The target was a periplasmic or secreted lipoprotein.

Target sequence: MGRLSGFSYREVTKKLRRAGFEFYRSGKGDHEIWFNLATKHTTTIPHHKTIKEGTLRAILQQAQIPVEDFLNL

Starting binder sequence: QSEDELFSIIIENMLNFAKIFIKVIKEHPEYDKDDLRESAKGTLDIVKDIVKEAKNDEKYRKKILKGLGIDEKEFNKRIKNYEKKVKEIEKELQ

The predicted pose of the binder on its target:
Amino acid sequence: MGRLSGFSYREVTKKLRRAGFEFYRSGKGDHEIWFNLATKHTTTIPHHKTIKEGTLRAILQQAQIPVEDFLNL
Amino acid sequence: QSEDELFSIIIENMLNFAKIFIKVIKEHPEYDKDDLRESAKGTLDIVKDIVKEAKNDEKYRKKILKGLGIDEKEFNKRIKNYEKKVKEIEKELQ
């Protein structure tokens, strides 16, 4: 399914904030660590204009956010 | 002091995240494998940077030891284990 296709960094990070994630630190290669203090879950997000579907799927899996929940955030 | 408390949690989560990219590569042959490999590599590079900082910055290391309640011997053991896991994941990404 292409339901995770075409999301921008801005859209992804906005939805992650609604799920309780906040920017934690930058790393090499434009990758950022995002962290949910309440759950202790982390994920890593590339600071690219568009986040490819495969990468977004991995981001959500690590963040433990179901695809349906993400789409409705 | 939250960073010193979270040291092991963040590294362990990031190592798991790198392995999730490997799982996605295997399960989704339709996705861009080079993009997924670069994302996993970027995640592992952050782990390497954090480990390097902890080894080289005595002030940061002392905060980690205090925050985790461990001594230098246990710290070194964990660091070696993290470095081993990074290398194992890098090999799997090839």
């Amino acid at each position: 399914m292409g339901r995770l296709s075409g999301f921008s960094y801005r859209e992804v990070t906005k939805k992650l904030r609604r799920a309780g994630f906040e920017f934690y630190r930058s790393g090499k290669g434009d990758h950022e660590i995002w962290f949910n203090l309440a759950t202790k879950h982390t994920t890593t997000i590339p600071h690219h204009k568009t986040i490819k579907e495969g990468t977004l799927r991995a981001i959500l899996q690590q963040a433990q956010i179901p695809v349906e929940d993400f789409l409705n955030l | 002091q939250s960073e010193d408390e979270l040291f092991s949690i963040i590294i362990e989560n990031m190592l798991n995240f790198a392995k999730i990219f490997i799982k996605v590569i295997k399960e989704h042959p339709e996705y861009d494998k080079d993009d997924l490999r670069e994302s996993a590599k970027g995640t592992l590079d952050i782990v390497k940077d954090i480990v390097k900082e902890a080894k080289n910055d005595e002030k940061y290391r002392k905060k980690i030891l205090k925050g985790l309640g461990i001594d230098e011997k246990e710290f070194n053991k964990r660091i070696k284990n993290y470095e081993k896991k990074v290398k194992e994941i890098e090999k799997e990404l090839q």

All structures and binding outcomes here were computed, and none was measured.

## Step 1: T43→A

Binder T43, in helix 2, only grazed target T44. With alanine there, predicted affinity was about unchanged, and the starting design remained the reference, the best design so far. A43 just reached target H31, so neither side chain seemed to contribute much in this pose.

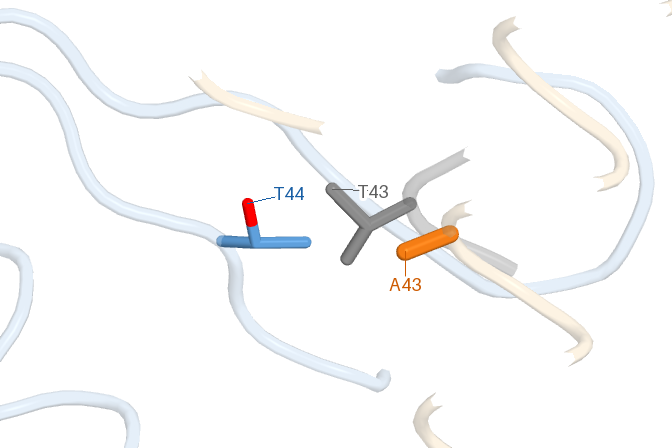
T43→A beside target T44, with the old side chain gray, the new one orange and the target blue. Throughout, dashed lines are the polar contacts of just the one model drawn; the discussion ignores those that don't recur across predictions.

## Step 2: L6→Y, I20→Y, I46→E

In binder helix 1, L6 rested on target F35, and I20 on target A58, Q61 and Q62. In helix 2, I46 lay against target G27, H31 and I33. Together the changes gave a predicted gain, and this design became the reference.

Y6 extended to target L37 and K40, Y20 lost target Q62, and E46 hydrogen-bonded to the backbone of target G27. Broader packing or the new bond may have helped, but no change was tested alone.

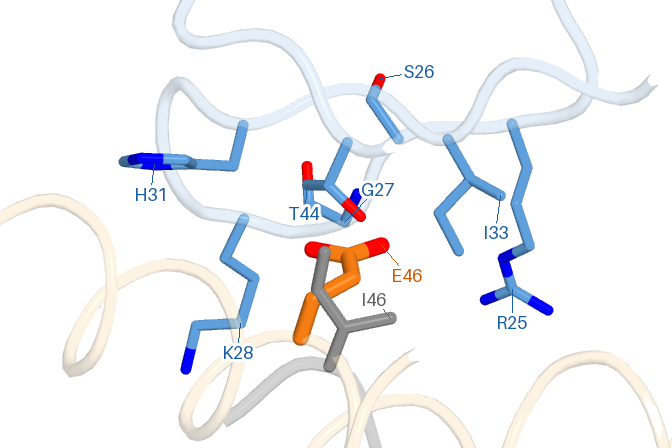
I46→E among target R25, S26, G27, H31 and I33.

## Step 3: G42→L

Binder G42, in helix 2, had marginal contact with target H31. Leucine decreased predicted affinity sharply and was dropped. L42 pressed against target G29 and H31, while binder I10, Y31 and D32 lost packing elsewhere. Added bulk beside this target loop may have unsettled the wider fit.

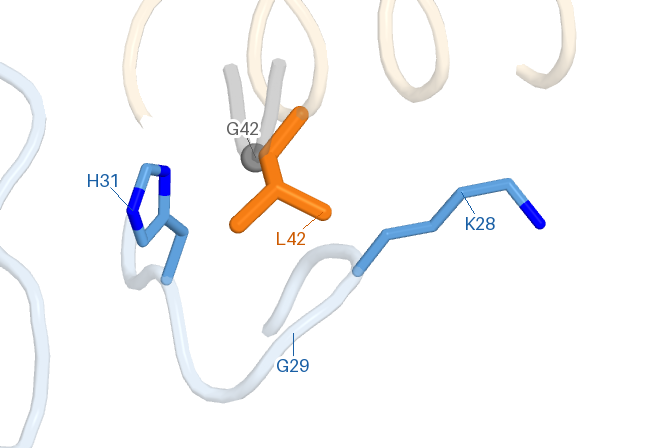
G42→L near target K28, G29 and H31.

## Step 4: M14→L, F21→W, E38→R

Binder M14 and F21, in helix 1, touched target I33 and A58 respectively, and E38 in helix 2 sat near the like charge of target D30. The combination was predicted to destabilize the complex and was set aside.

L14 added target T42 and W21 added target T55, but binder S39 lost its hydrogen bond to that threonine. R38 met another like charge, target K52. Either drawback could have mattered, though the changes were not separated.

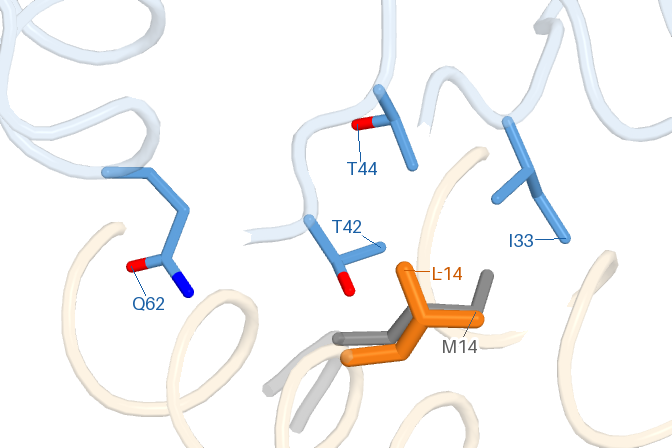
M14→L with target I33, T42, T44 and Q62.

## Step 5: I9→K

Binder I9, in helix 1, brushed target K40. Lysine brought a predicted loss, so isoleucine stayed. K9 lay against target K40, and binder N13 lost its packing with target T42. Bringing two positive side chains together was a plausible cost.

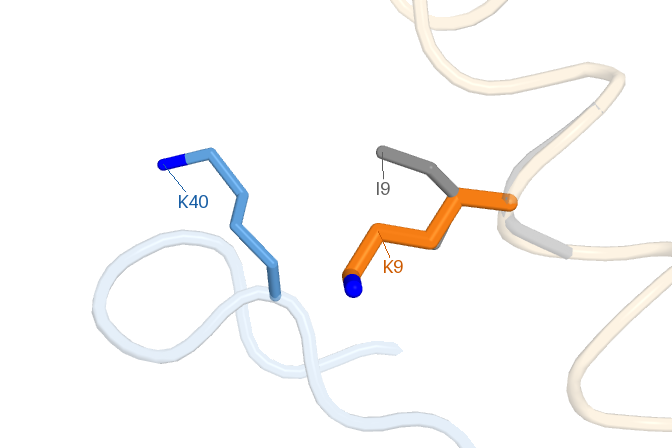
I9→K beside target K40.

## Step 6: E46→H

Binder E46 touched target S26 and I33 and hydrogen-bonded to the backbone of target G27. Predicted affinity decreased with histidine, and the reference stood. H46 contacted the same residues without the bond, suggesting that a carboxylate able to accept backbone hydrogen bonds suited this loop better than packing alone.

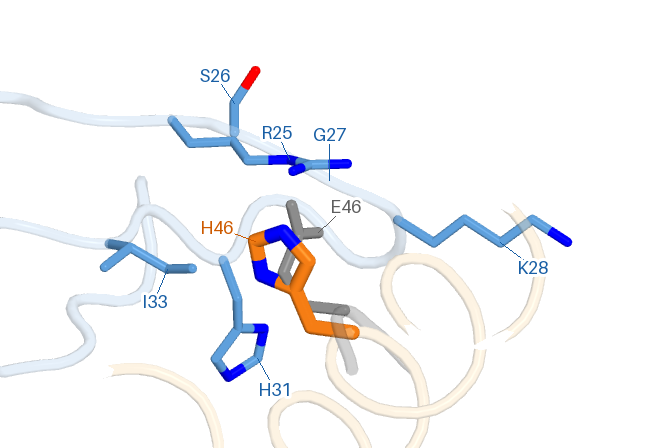
E46→H near target S26, G27 and I33.

## Step 7: M14→H, F17→V, Y31→K

Binder M14 met target I33, and F17 in helix 1 nestled among target T44, A58, I59 and Q62. Y31, in the binder's loop, covered target E53, G54 and R57. The result was a large predicted loss, and nothing was kept. The binder could not be placed reliably, leaving no new contacts to interpret. Removing two aromatic side chains may have cost too much packing.

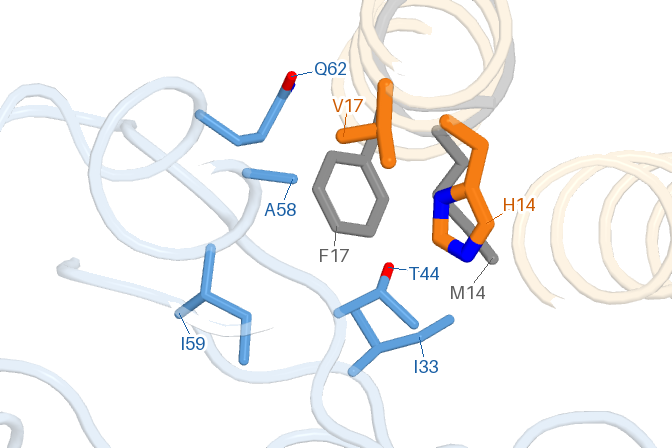
F17→V and M14→H with target I33, T44, A58, I59 and Q62.

## Step 8: I10→F, F17→L, D35→Y

Binder I10, in helix 1, touched target Y24 and F35, while F17 occupied the site around target I59. Binder D35, in helix 2, met target K52 and hydrogen-bonded to target T55. Predicted affinity decreased steeply, and the changes were discarded. Again the modelled placement was too uncertain to show which change was responsible.

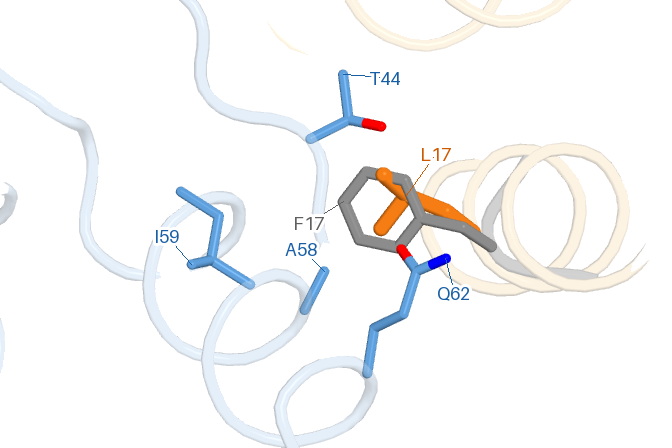
F17→L with target T44, A58, I59 and Q62.

## Step 9: Y20→I

Binder Y20 lay on target A58 and Q61. Restoring isoleucine was predicted to stabilize the complex greatly, giving a new reference that differed from the start only by L6→Y and I46→E.

I20 regained target Q62 and the pose shifted, moving binder Y6 from target F35 and L37 to target Y24 and R25. The smaller, branched side chain probably fitted the target helix better. The gain in step 2 had apparently come despite Y20.

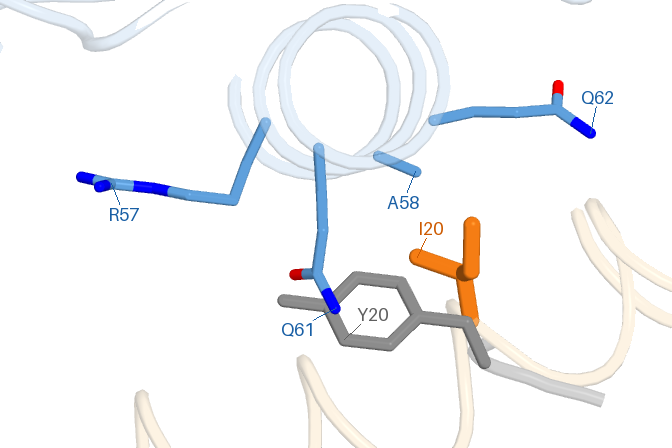
Y20→I against target R57, A58, Q61 and Q62.

## Step 10: F17→Y

Binder F17 was now surrounded by target H31, T44, P46, A58, I59 and Q62. Adding a hydroxyl caused a large predicted loss, and the reference held. Y17 hydrogen-bonded to the backbone of target T44 but left target H31 and P46, and binder N16 lost its bond to target Q62. Accommodating the hydroxyl likely cost more than its bond returned.

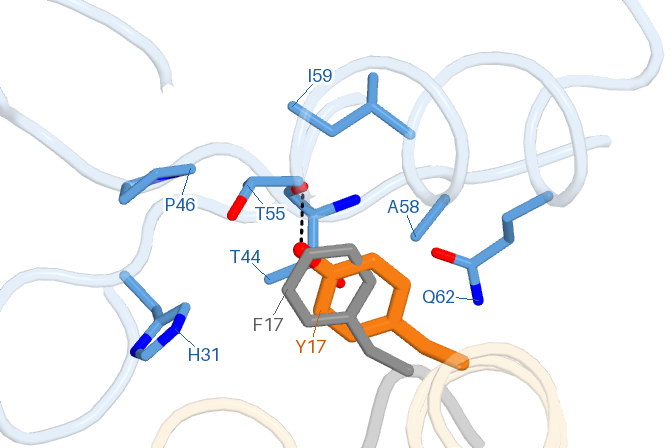
F17→Y among target H31, T44, P46, A58, I59 and Q62.

## Step 11: H28→F

H28, in the binder's loop, leaned on target R57 and hydrogen-bonded to it. Phenylalanine left predicted affinity about level and was not adopted. F28 preserved the packing without the bond, so a ring against the arginine may have been enough.

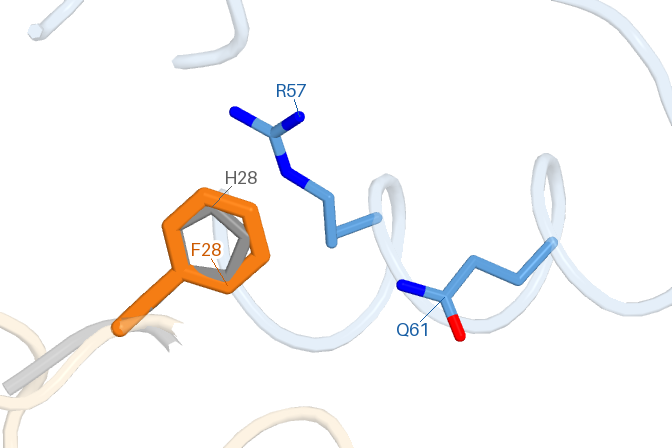
H28→F beside target R57 and Q61.

## Step 12: N13→L, E27→R, T43→L

In binder helix 1, N13 touched target I33 and hydrogen-bonded to target T42, while E27 scarcely reached target Q61. Binder T43 hydrogen-bonded to target H31. These changes were predicted to destabilize the complex strongly and were dropped. Both leucines retained some packing, but neither could form a side-chain hydrogen bond. Losing those bonds was a likely cause, with each change's share unknown.

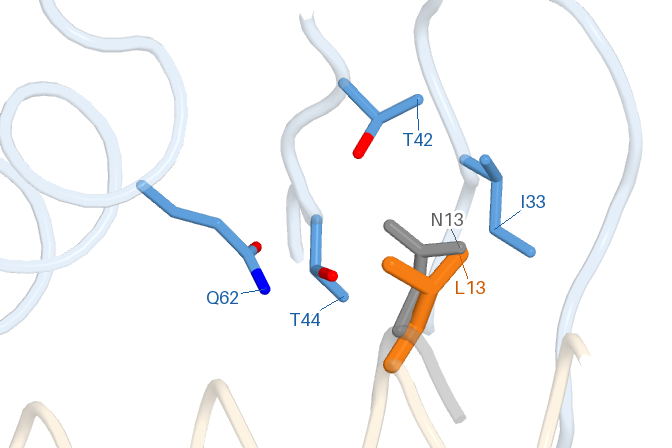
N13→L near target I33, T42, T44 and Q62.

## Step 13: E53→Q

Binder E53, in helix 2, formed a salt bridge with target K28. Predicted affinity decreased greatly with glutamine, so glutamate stayed. Q53 hardly contacted the lysine, and binder E46 lost hydrogen bonds to the backbone of target G29 and H31. Since the two side chains are similar in size, the charge probably mattered, perhaps by holding the target loop in place.

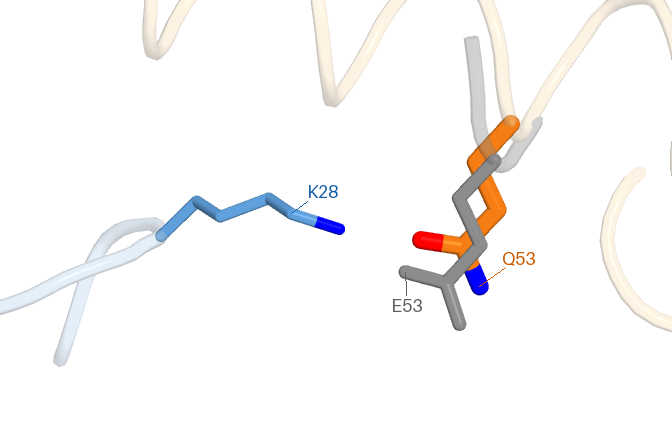
Binder E53→Q beside target K28.

## Step 14: I10→G

Binder I10 rested against target R25. Glycine produced no clear predicted gain or loss, and the reference was retained. G10 only skimmed target I33, but binder E5 formed a salt bridge with target R25, and binder Y6 reached target S26 and G27. These neighbors may have compensated for the missing side chain.

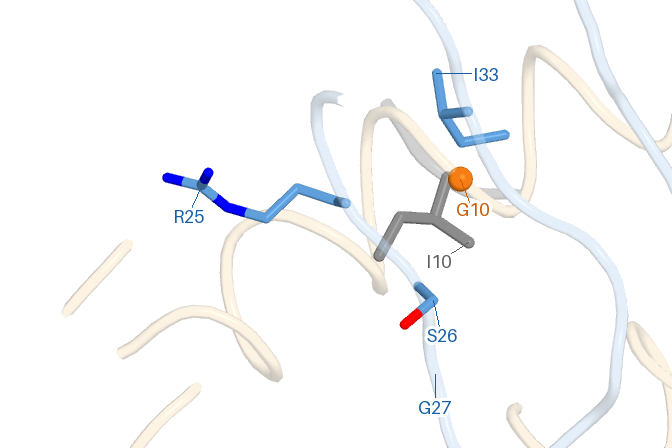
I10→G with target R25, S26, G27 and I33.

## Step 15: Y6→E, K23→H, E46→P

Binder Y6 contacted target Y24 and R25, and K23 in helix 1 touched target Q61. Binder E46 hydrogen-bonded along the target backbone from K28 to H31. A large predicted loss followed, and none of the changes was carried forward.

The pose shifted, leaving E6 and H23 with only faint contacts. P46 sat against target G27 and I33 without hydrogen bonds. Proline can also distort a helix, making it a plausible but unproven cause.

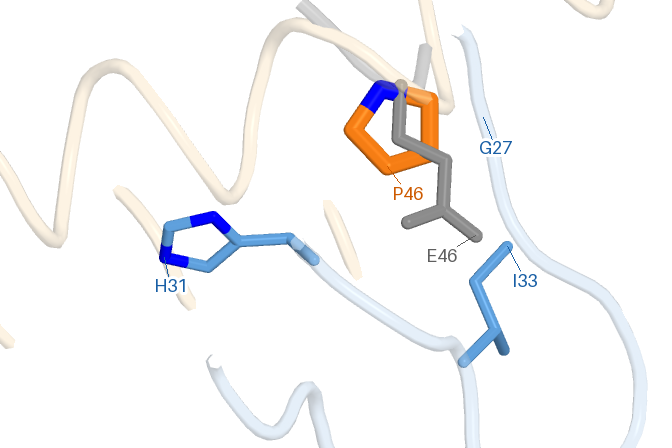
E46→P near target G27, H31 and I33, with the old binder laid onto the new pose.

## Step 16: K23→N

Binder K23 lay alongside target Q61. With asparagine, predicted affinity held roughly steady, and the reference kept lysine. N23 almost lost the contact, which suggested that it was worth little.

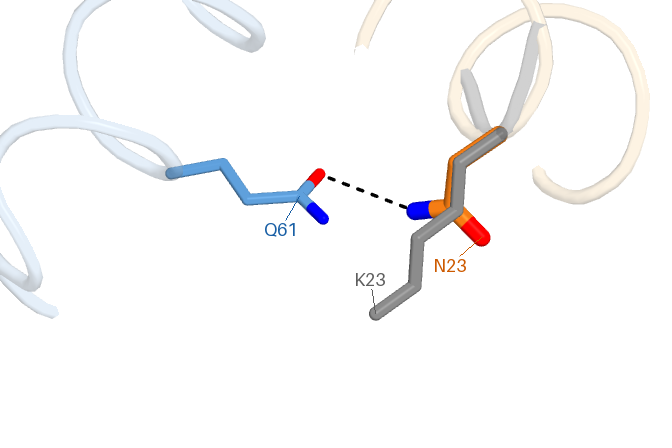
K23→N beside target Q61.

## Step 17: M14→Y

Binder M14 touched target H31. Tyrosine was predicted to leave the complex about as stable and was not kept. Y14 hydrogen-bonded to the backbone of target G27 and H31 and reached target I33 and T44. However, binder E46 lost contacts with target G27 and K28, so the two side chains may have competed for the same loop.

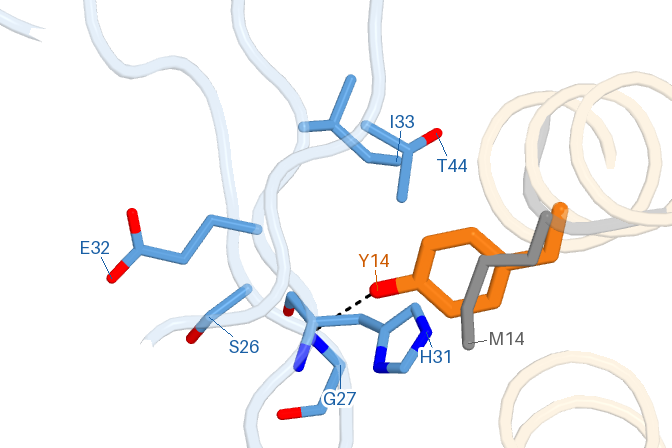
M14→Y among target G27, H31, I33 and T44.

## Step 18: F17→D

Binder F17 still filled the site lined by target H31, T44, P46, A58, I59 and Q62. Aspartate increased predicted affinity, and this design became the reference.

D17 hydrogen-bonded to target T42 and, through its backbone, to target Q62. The pose shifted, returning binder Y6 to target F35, L37 and K40. A short polar side chain may have allowed a different fit, although the contacts did not fully explain why this outweighed losing the ring.

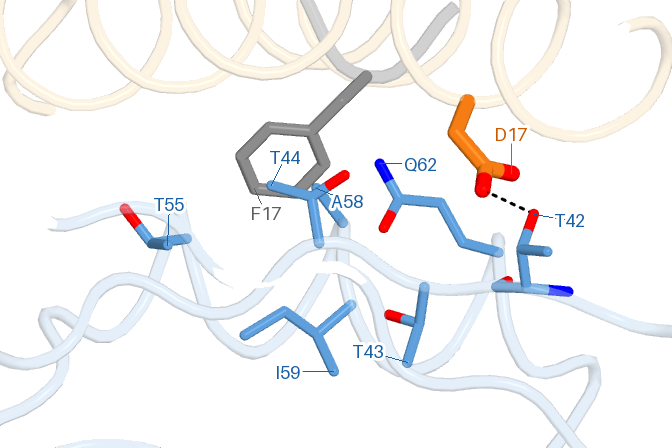
F17→D with target T42, T44, A58, I59 and Q62.

## Step 19: Y6→E

Binder Y6 lay across target F35, L37 and K40. Glutamate made no appreciable difference to predicted affinity, and tyrosine stayed. E6 lost target L37 but kept the other contacts and formed a salt bridge with target K40, apparently an even trade.

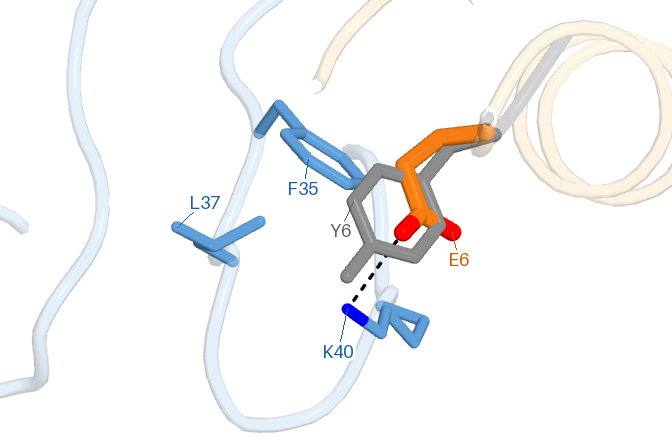
Y6→E beside target F35, L37 and K40.

## The final design

The best design came from step 18. It carried L6→Y, F17→D and I46→E, with a large predicted gain over the start and a confidently modelled interface.

Final binder sequence: QSEDEYFSIIIENMLNDAKIFIKVIKEHPEYDKDDLRESAKGTLDEVKDIVKEAKNDEKYRKKILKGLGIDEKEFNKRIKNYEKKVKEIEKELQ

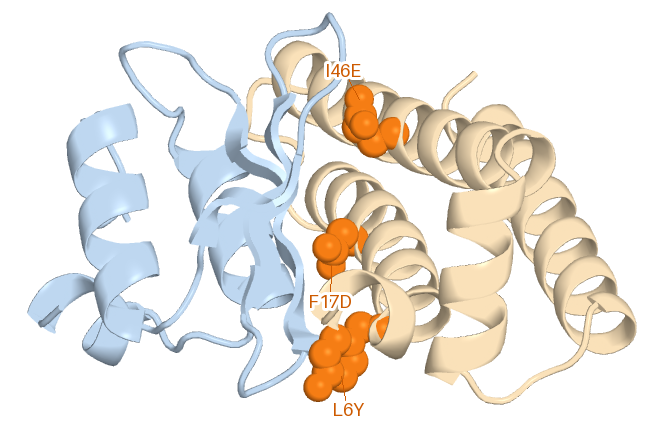
The final complex, with the target pale blue, the binder pale orange and the side chains changed from the start as orange spheres.

## What the predictions favored

Along binder helix 1, the predictions favored packing side chains around a polar center. Y6 and I10 covered the patch around target F35, N13 and D17 supplied hydrogen bonds near target T42, and I20 and F21 met the target helix around A58. Isoleucine was strongly preferred to tyrosine at position 20. At position 17, aspartate outperformed phenylalanine, while tyrosine did much worse. In the binder's loop, rings at 28 and 31 lay against target R57.

In helix 2, the predictions favored glutamate at 46 and 53, for hydrogen bonds to the target's loop backbone and salt bridges to target R25 or K28, depending on the pose. Binder positions 6, 10, 14, 23, 28 and 43 each tolerated a single change in the pose tested.

The changes to avoid were lysine at binder position 9, leucine's bulk at 42, and loss of the carboxylate at 46 or 53. Extra contacts alone did not ensure a predicted gain, especially when they displaced existing ones.